# Mutations in a helical minibinder against HPr

The target was HPr, a small phosphocarrier protein of the bacterial sugar phosphotransferase system.

Target sequence: MPPISRTVRIGSAHGLHARPAKLFAQAAKDAGIPITIAKDAGSPVNAASILGVIALGIEQGDYVTLTADGDGAESTLDTLAELLTTDHDAEA

Its binding site combined an exposed hydrophobic patch with neighbouring polar and charged residues, and was faced by two helices of an 89-residue minibinder.

Starting binder: SPEVRKLRADIALIERMIAKNKRQAKRAEATYQRLVVENAAKDGGKDPEMQKAVRRARREVDKLANRKKIHHDVKDDLEAKLAAAEARQ

Predicted complex (target, then binder):
Amino acid sequence: MPPISRTVRIGSAHGLHARPAKLFAQAAKDAGIPITIAKDAGSPVNAASILGVIALGIEQGDYVTLTADGDGAESTLDTLAELLTTDHDAEA
Amino acid sequence: SPEVRKLRADIALIERMIAKNKRQAKRAEATYQRLVVENAAKDGGKDPEMQKAVRRARREVDKLANRKKIHHDVKDDLEAKLAAAEARQ
């Protein structure tokens, strides 16, 4: 089964801050399949690594590409993309 | 233990990220302050291009301040995990 990729645009006014980043990395880890995240045309990093994710320095309007390989990849990417595009700042 | 070694490595990494961000924030603040002075000197602060430059520099300062908060939240979480892991040894 080939890997699948999905590109999303970051909607949060302050980018991907600590709480959404922690939720994202935990969801990627819980998926149990290999998942990478890349900012714009940059090199992919392990989506399950909170340090890798925050090191990307993702800001509002940036494009991120998720790649997942394995069983349940489509539903996993749906969940991860939702975490990245939800405006968590609106709830503060 | 492998868990403790991983946590210590992660803490060392986030500390390097904090130090890098601190240097970037110092430079961004200096740029912002210089542009504020230059804007005040040109057309009494009315030059639209200088106003844009000041706003961009302010946004960079704010971005790096927010990044500092993110880094410290992550570091606090890692330190709590390390303390718990060490207590189990």
């Amino acid at each position: 089964m080939p890997p699948i990729s999905r590109t999303v645009r970051i909607g949060s006014a302050h980018g991907l801050h600590a709480r959404p980043a922690k939720l994202f990395a935990q969801a990627a880890k819980d998926a149990g399949i290999p998942i990478t995240i890349a900012k714009d045309a940059g090199s992919p990093v392990n989506a399950a690594s909170i340090l890798g994710v925050i090191a990307l320095g993702i800001e509002q309007g940036d494009y991120v590409t998720l790649t997942a390989d394995g069983d349940g990849a489509e539903s996993t990417l749906d969940t991860l993309a939702e975490l990245l595009t939800t405006d968590h700042d609106a709830e503060a | 233990s492998p868990e403790v070694r991983k946590l210590r490595a992660d803490i060392a990494l986030i500390e390097r990220m904090i130090a890098k961000n601190k240097r970037q924030a110092k430079r961004a603040e200096a740029t912002y302050q210089r542009l504020v002075v230059e804007n005040a000197a040109k057309d009494g602060g009315k030059d639209p291009e200088m106003q844009k430059a000041v706003r961009r520099a302010r946004r960079e300062v704010d971005k790096l301040a927010n990044r500092k908060k993110i880094h410290h939240d992550v570091k606090d979480d890692l330190e709590a995990k390390l303390a718990a892991a060490e207590a189990r040894q």

No affinity was measured for any of these designs, and all structures and outcomes are predictions.

In the starting model, Asp10, Leu13 and Ile14 of binder helix 1 surrounded target Leu51, while Met17 rested on target Ile54 and Ala55. On binder helix 2, Lys63 and Arg67 met target Glu59. Binder Ile70, Asp73 and Val74 together covered target His17, Ala18, Ile50 and Ile54, and binder Asp77 paired with target Lys22.

## Lys63 to Met

Changing binder Lys63 to Met made predicted binding much weaker. The lysine, on helix 2, had lain against target Glu59, so removing a positive charge beside that acid may have been costly. The mutant could not be placed reliably on HPr, and the starting design remained the current lead.

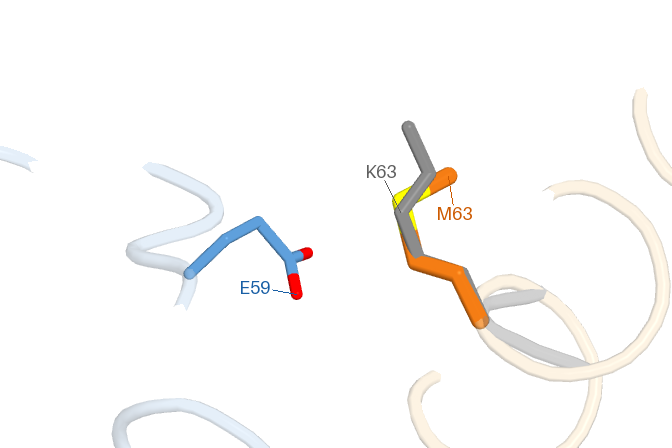
Lys63 to Met is overlaid on the earlier pose near target Glu59, with the old side chain gray, the new one orange and the target residue blue. In every panel, a dashed line is a polar contact in that particular model; only those that persist from model to model count as bonds in the text.

## Arg67 to Asp

Arg67 to Asp, on helix 2, was expected to enhance affinity. Arginine had formed a salt bridge with target Glu59, whereas aspartate hydrogen-bonded to target His17 and sat against His17 and Ala18. The binder shifted: its Arg59 paired with target Glu91, Lys63 moved from target Glu59 to His14, and Met17 reached target Leu51, although Ile70 lost target His17 and Ile54.

A short acid plausibly suits this spot at the start of a target helix, where backbone NH groups tend to be exposed. This mutant became the current lead.

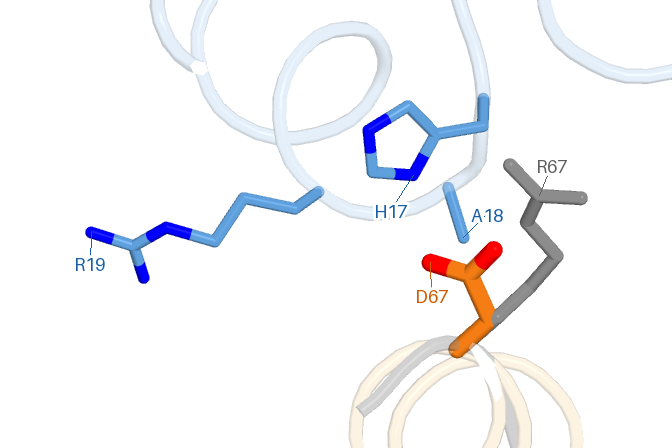
Arg67 to Asp is shown with target His17, Ala18 and Arg19, the old binder overlaid on the new pose.

## Asp10 to Pro and Asp67 to Pro

The mutant carrying Asp10 to Pro and Asp67 to Pro was predicted to bind far worse than the current lead. Binder Asp10 had touched target Leu51, and Asp67 had hydrogen-bonded to target His17. No dependable complex emerged. Proline lacks the backbone NH that a helix uses, so either mutation could have distorted its helix.

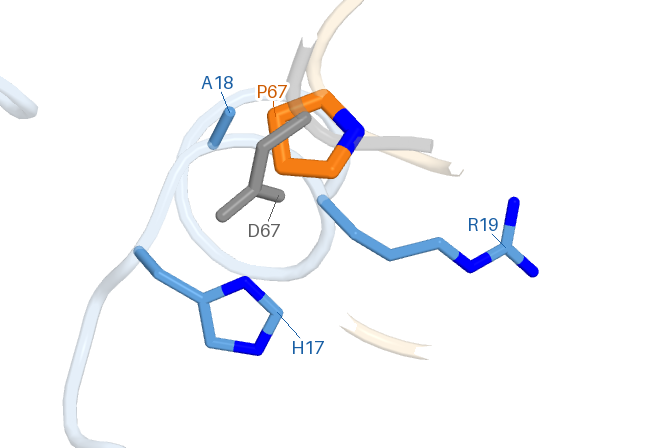
Asp67 to Pro is overlaid on the earlier pose beside target His17, Ala18 and Arg19.

## Val74 to Tyr

Val74 to Tyr was expected to hurt badly. The valine on helix 2 had rested against target Ile50, and with tyrosine the binder found no convincing placement. A large ring with a polar tip probably did not fit this small hydrophobic contact.

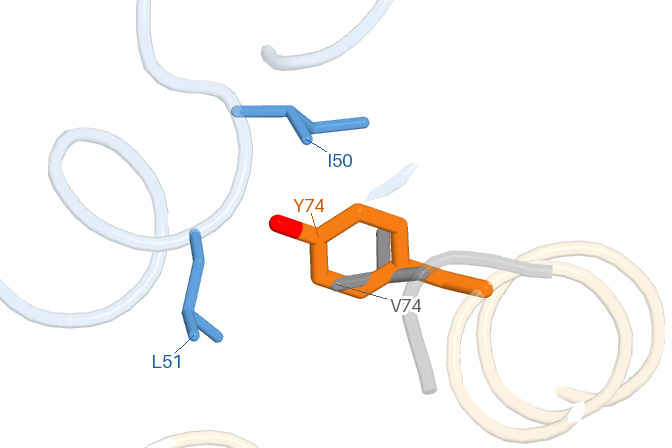
Val74 to Tyr is shown with target Ile50 and Leu51.

## Asn66 to Asp and Asp67 to Asn

Predicted binding was weaker with Asn66 to Asp and Asp67 to Asn, which moved a negative charge one position along helix 2. Residue 66 only grazed target Arg19 in either form. Asn67 kept the hydrogen bond to target His17 and the contact with Ala18 but lost the packing against His17, and binder Val74 let go of target Ile50. The charge at 67 may matter beyond hydrogen bonding, though the two mutations were not separated.

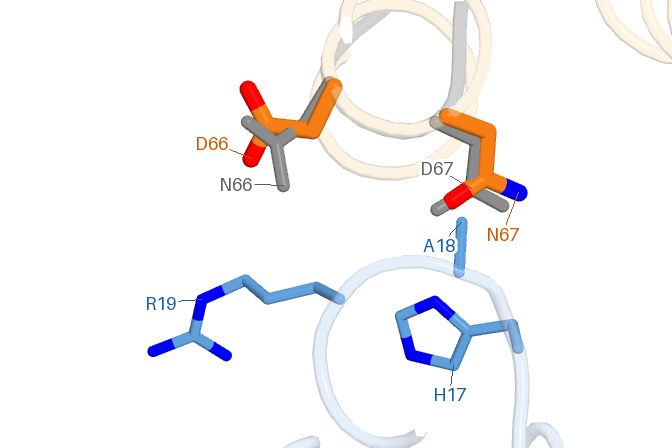
Asn66 to Asp and Asp67 to Asn appear with target His17, Ala18 and Arg19.

## Arg55 to Glu and Asp67 to Tyr

Together, Arg55 to Glu and Asp67 to Tyr were expected to reduce affinity sharply. Binder position 55 made no lasting contact before or after. Tyr67 left target His17 for Ile54, Gly57 and Ile58, hydrogen-bonding to the Ile58 backbone. As the binder moved, its Lys63 paired with target Glu59 and Asn66 bonded to the backbone of target Leu16. These gains apparently did not offset the losses, which included the links from binder Met17, Arg59 and Lys63 to target Leu51, Glu91 and His14, respectively.

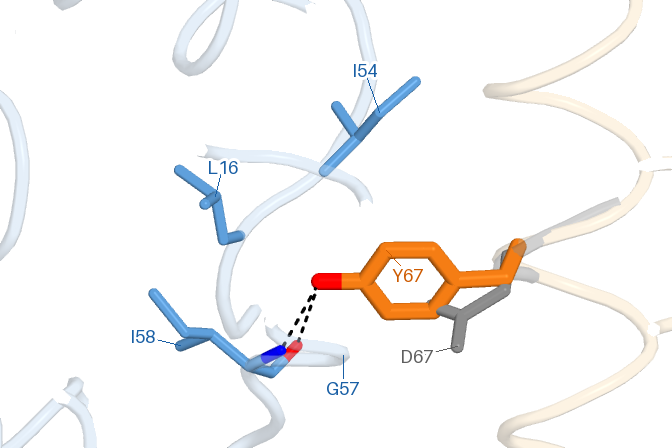
Asp67 to Tyr is shown with target Leu16, Ile54, Gly57 and Ile58, the old binder overlaid on the new pose.

## Asp10 to Tyr and Asp67 to Glu

Asp10 to Tyr with Asp67 to Glu was predicted to be very harmful. The model settled on no reliable arrangement. Tyrosine may have crowded target Leu51, or the longer glutamate may have carried its charge beyond the place aspartate held beside target His17.

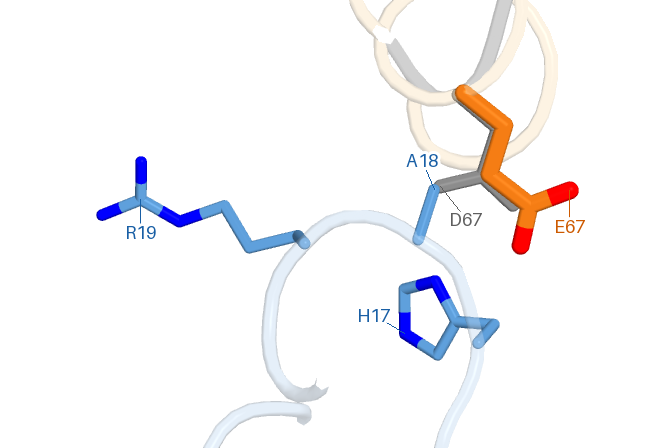
Asp67 to Glu is overlaid on the earlier pose near target His17, Ala18 and Arg19.

## Asp67 to Tyr and Ile70 to Arg

Combining Asp67 to Tyr and Ile70 to Arg left predicted binding far weaker. In the current lead, binder Ile70 lay across target Ala18, Arg19 and Lys22. Removing an acid and adding an arginine beside these basic residues could have caused repulsion, but the mutant's placement was too uncertain to show this.

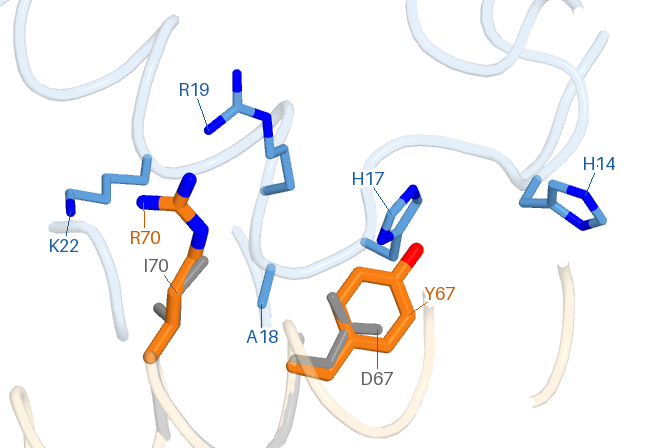
Asp67 to Tyr and Ile70 to Arg are overlaid on the earlier pose with target His14, His17, Ala18, Arg19 and Lys22.

## Leu13 to Phe

With Leu13 to Phe on helix 1, the design was predicted to bind worse. Leucine had touched only target Leu51, and phenylalanine also reached Ile54 and Ala55. However, binder Ile14 lost target Leu51, and binder Met17 lost both Leu51 and Ala55. The ring seemed to gain its contacts at its neighbours' expense.

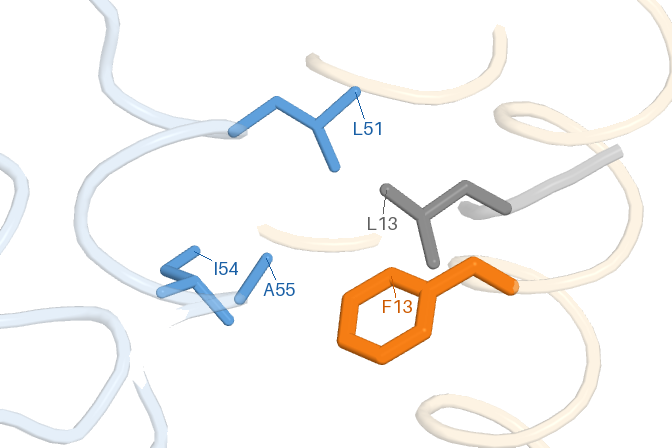
Leu13 to Phe is shown with target Leu51, Ile54 and Ala55.

## Arg59 to Pro and Asp67 to Glu

A large drop in affinity was expected from Arg59 to Pro and Asp67 to Glu. No trustworthy complex was obtained. Proline could not keep the arginine's salt bridge to target Glu91 and may have bent helix 2. Glu67 again came with a second mutation, so its own effect stayed unresolved.

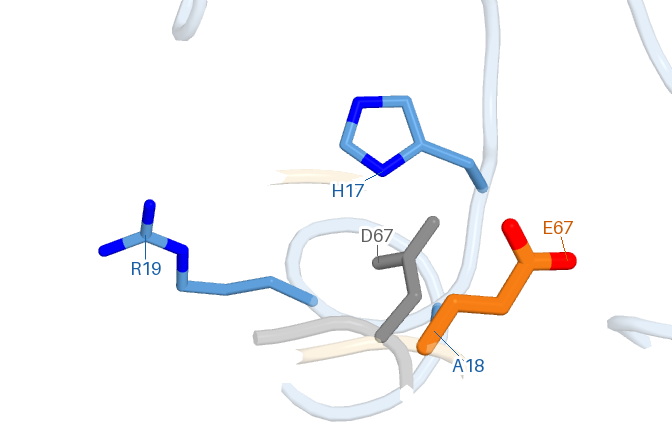
Asp67 to Glu appears beside target His17, Ala18 and Arg19.

## Arg55 to Tyr and Leu78 to Phe

Arg55 to Tyr and Leu78 to Phe, both on helix 2, were predicted to be strongly harmful as a pair. Binder Arg55 had no persistent partner on HPr, and Leu78 only brushed target Leu51. Those sparse contacts did not explain why the mutant lacked a well-defined binding mode.

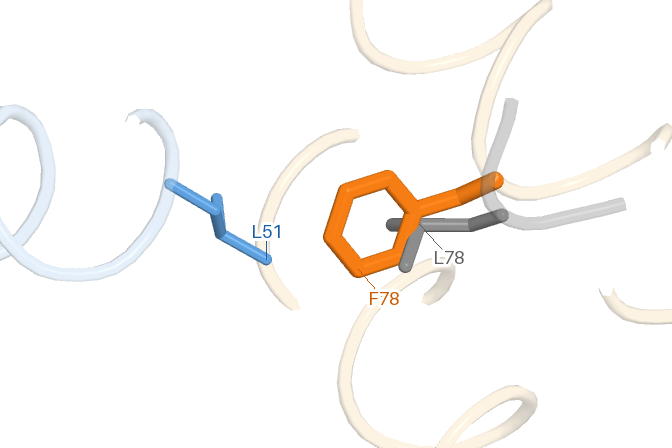
Leu78 to Phe is shown next to target Leu51.

## Thr31 to Ile and Asn66 to Asp

Thr31 to Ile with Asn66 to Asp was predicted to be harmless, leaving binding about the same. Position 31 on helix 1 stayed out of the interface, while binder Asp66 settled more closely against target Arg19 than asparagine had. Neither mutation was kept. Tolerance of Asp66 here suggested that Asp67 to Asn had caused the loss when those two were paired.

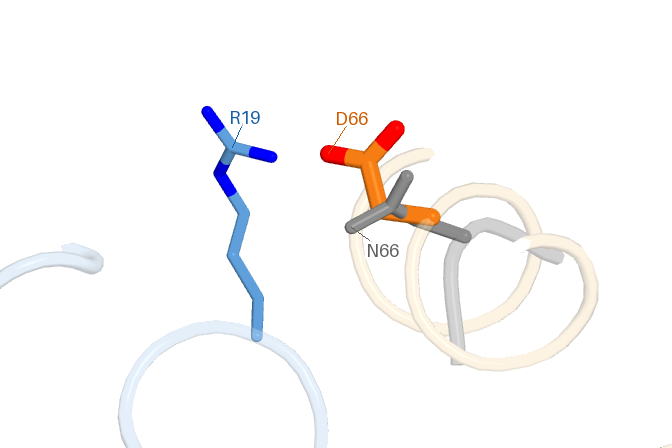
Asn66 to Asp is shown beside target Arg19.

## Leu13 to Trp and Glu60 to Leu

The mutant with Leu13 to Trp and Glu60 to Leu was predicted to bind much worse. Binder Leu13 had sat on target Leu51 and Glu60 had skimmed target His14, but their replacements could not be located with confidence. Crowding by tryptophan would agree with the phenylalanine result, although Leu60 may have contributed.

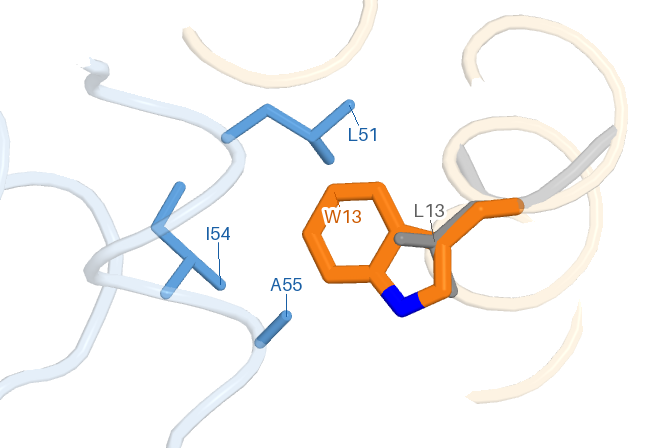
Leu13 to Trp is overlaid on the earlier pose with target Leu51, Ile54 and Ala55.

## Lys63 to Met and Asp73 to Glu

Lys63 to Met and Asp73 to Glu, both on helix 2, made predicted binding much stronger. Met63 kept the lysine's contacts with target His14 and His17. Asp73 had no steady partner in the current lead, whereas Glu73, one carbon longer, formed a salt bridge with target Lys22.

That bridge was a plausible source of the gain, but neither mutation was tested alone in this background. Met63 had been predicted to hurt in the starting design, where position 63 faced target Glu59, and histidine rings may be better partners for a neutral side chain. Both mutations joined Asp67 in the current lead.

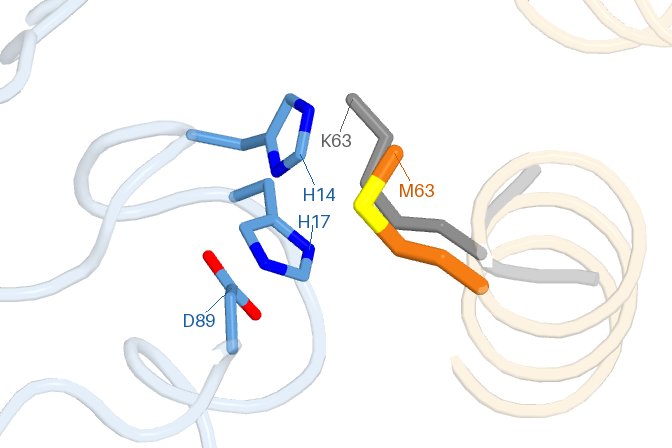
Lys63 to Met is shown with target His14, His17 and Asp89.

## Ile14 to Trp

Ile14 to Trp was expected to reduce affinity greatly relative to the current lead. The isoleucine on helix 1 had helped enclose target Leu51, and the mutant gave no credible docked structure. The indole was probably too bulky for this close-fitting patch.

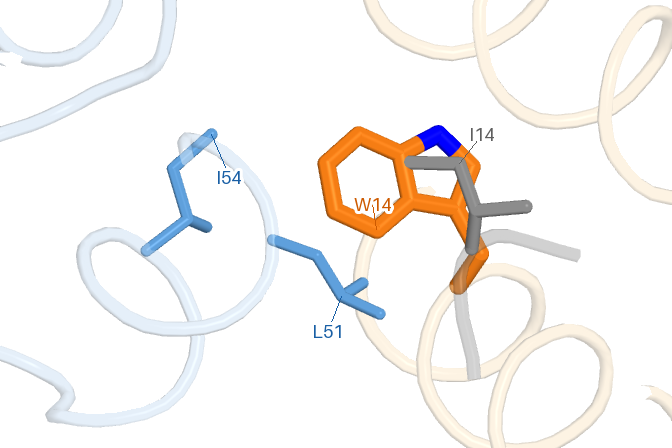
Ile14 to Trp appears with target Leu51 and Ile54.

## Met17 to Ile and Glu60 to Tyr

Met17 to Ile with Glu60 to Tyr was predicted to be helpful. On helix 1, methionine had spanned target Leu51, Ile54 and Ala55. Isoleucine touched only Ile54, while binder Leu13 picked up Ala55. On helix 2, Tyr60 lay against target His14, where glutamate had made no stable contact. Ring packing on the histidine, a neater hydrophobic fit, or both could explain the gain, and both mutations were kept.

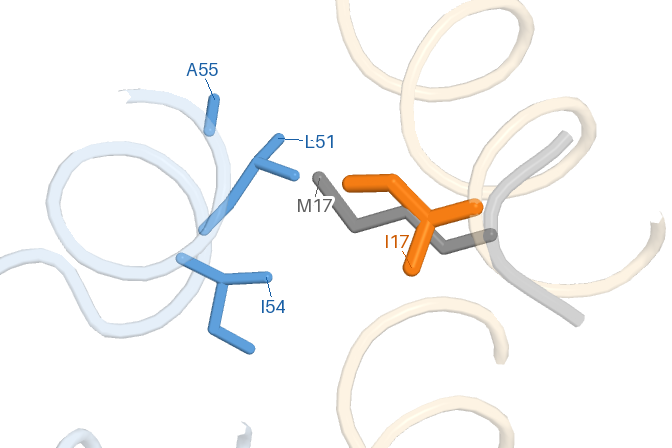
Met17 to Ile is shown with target Leu51, Ile54 and Ala55.

## The resulting design

The best design overall carried Met17 to Ile, Glu60 to Tyr, Lys63 to Met, Arg67 to Asp and Asp73 to Glu. Its interface was modelled with confidence, and its predicted binding was far stronger than that of the start.

Final binder: SPEVRKLRADIALIERIIAKNKRQAKRAEATYQRLVVENAAKDGGKDPEMQKAVRRARRYVDMLANDKKIHHEVKDDLEAKLAAAEARQ

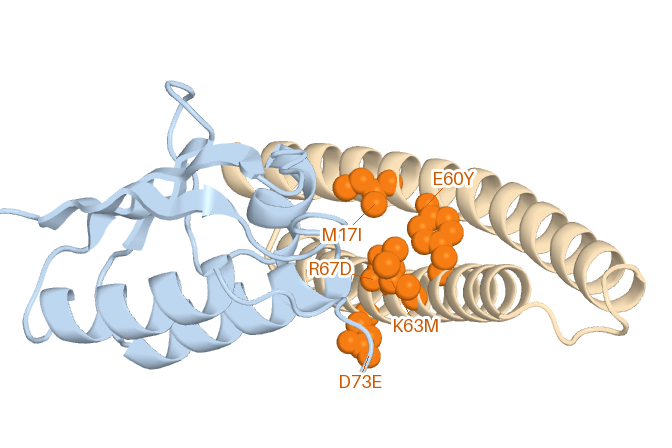
The whole final complex shows HPr in pale blue and the binder in pale orange, with side chains that differ from the start as orange spheres.

## What HPr wants from a binder

The predictions favored modest aliphatic side chains over target Ile50, Leu51, Ile54 and Ala55, supplied by binder Leu13, Ile14, Ile17 and Val74. On the polar side, they favored a short acid at binder position 67, hydrogen-bonded to target His17 and the Arg19 backbone, with binder Ile70 lying across target Ala18, Arg19 and Lys22.

The preferred design also had salt bridges from binder Glu73 to target Lys22 and from binder Arg59 to target Glu91, and placed the uncharged Tyr60 and Met63 against target His14. Of the retained mutations, only Asp67 showed its predicted benefit alone, as the others came in pairs.

The predictions argued against aromatic bulk at binder positions 13, 14 and 74. On the less direct evidence of double mutants, they also disfavored proline within the helices, arginine at position 70 and every tested replacement of Asp67.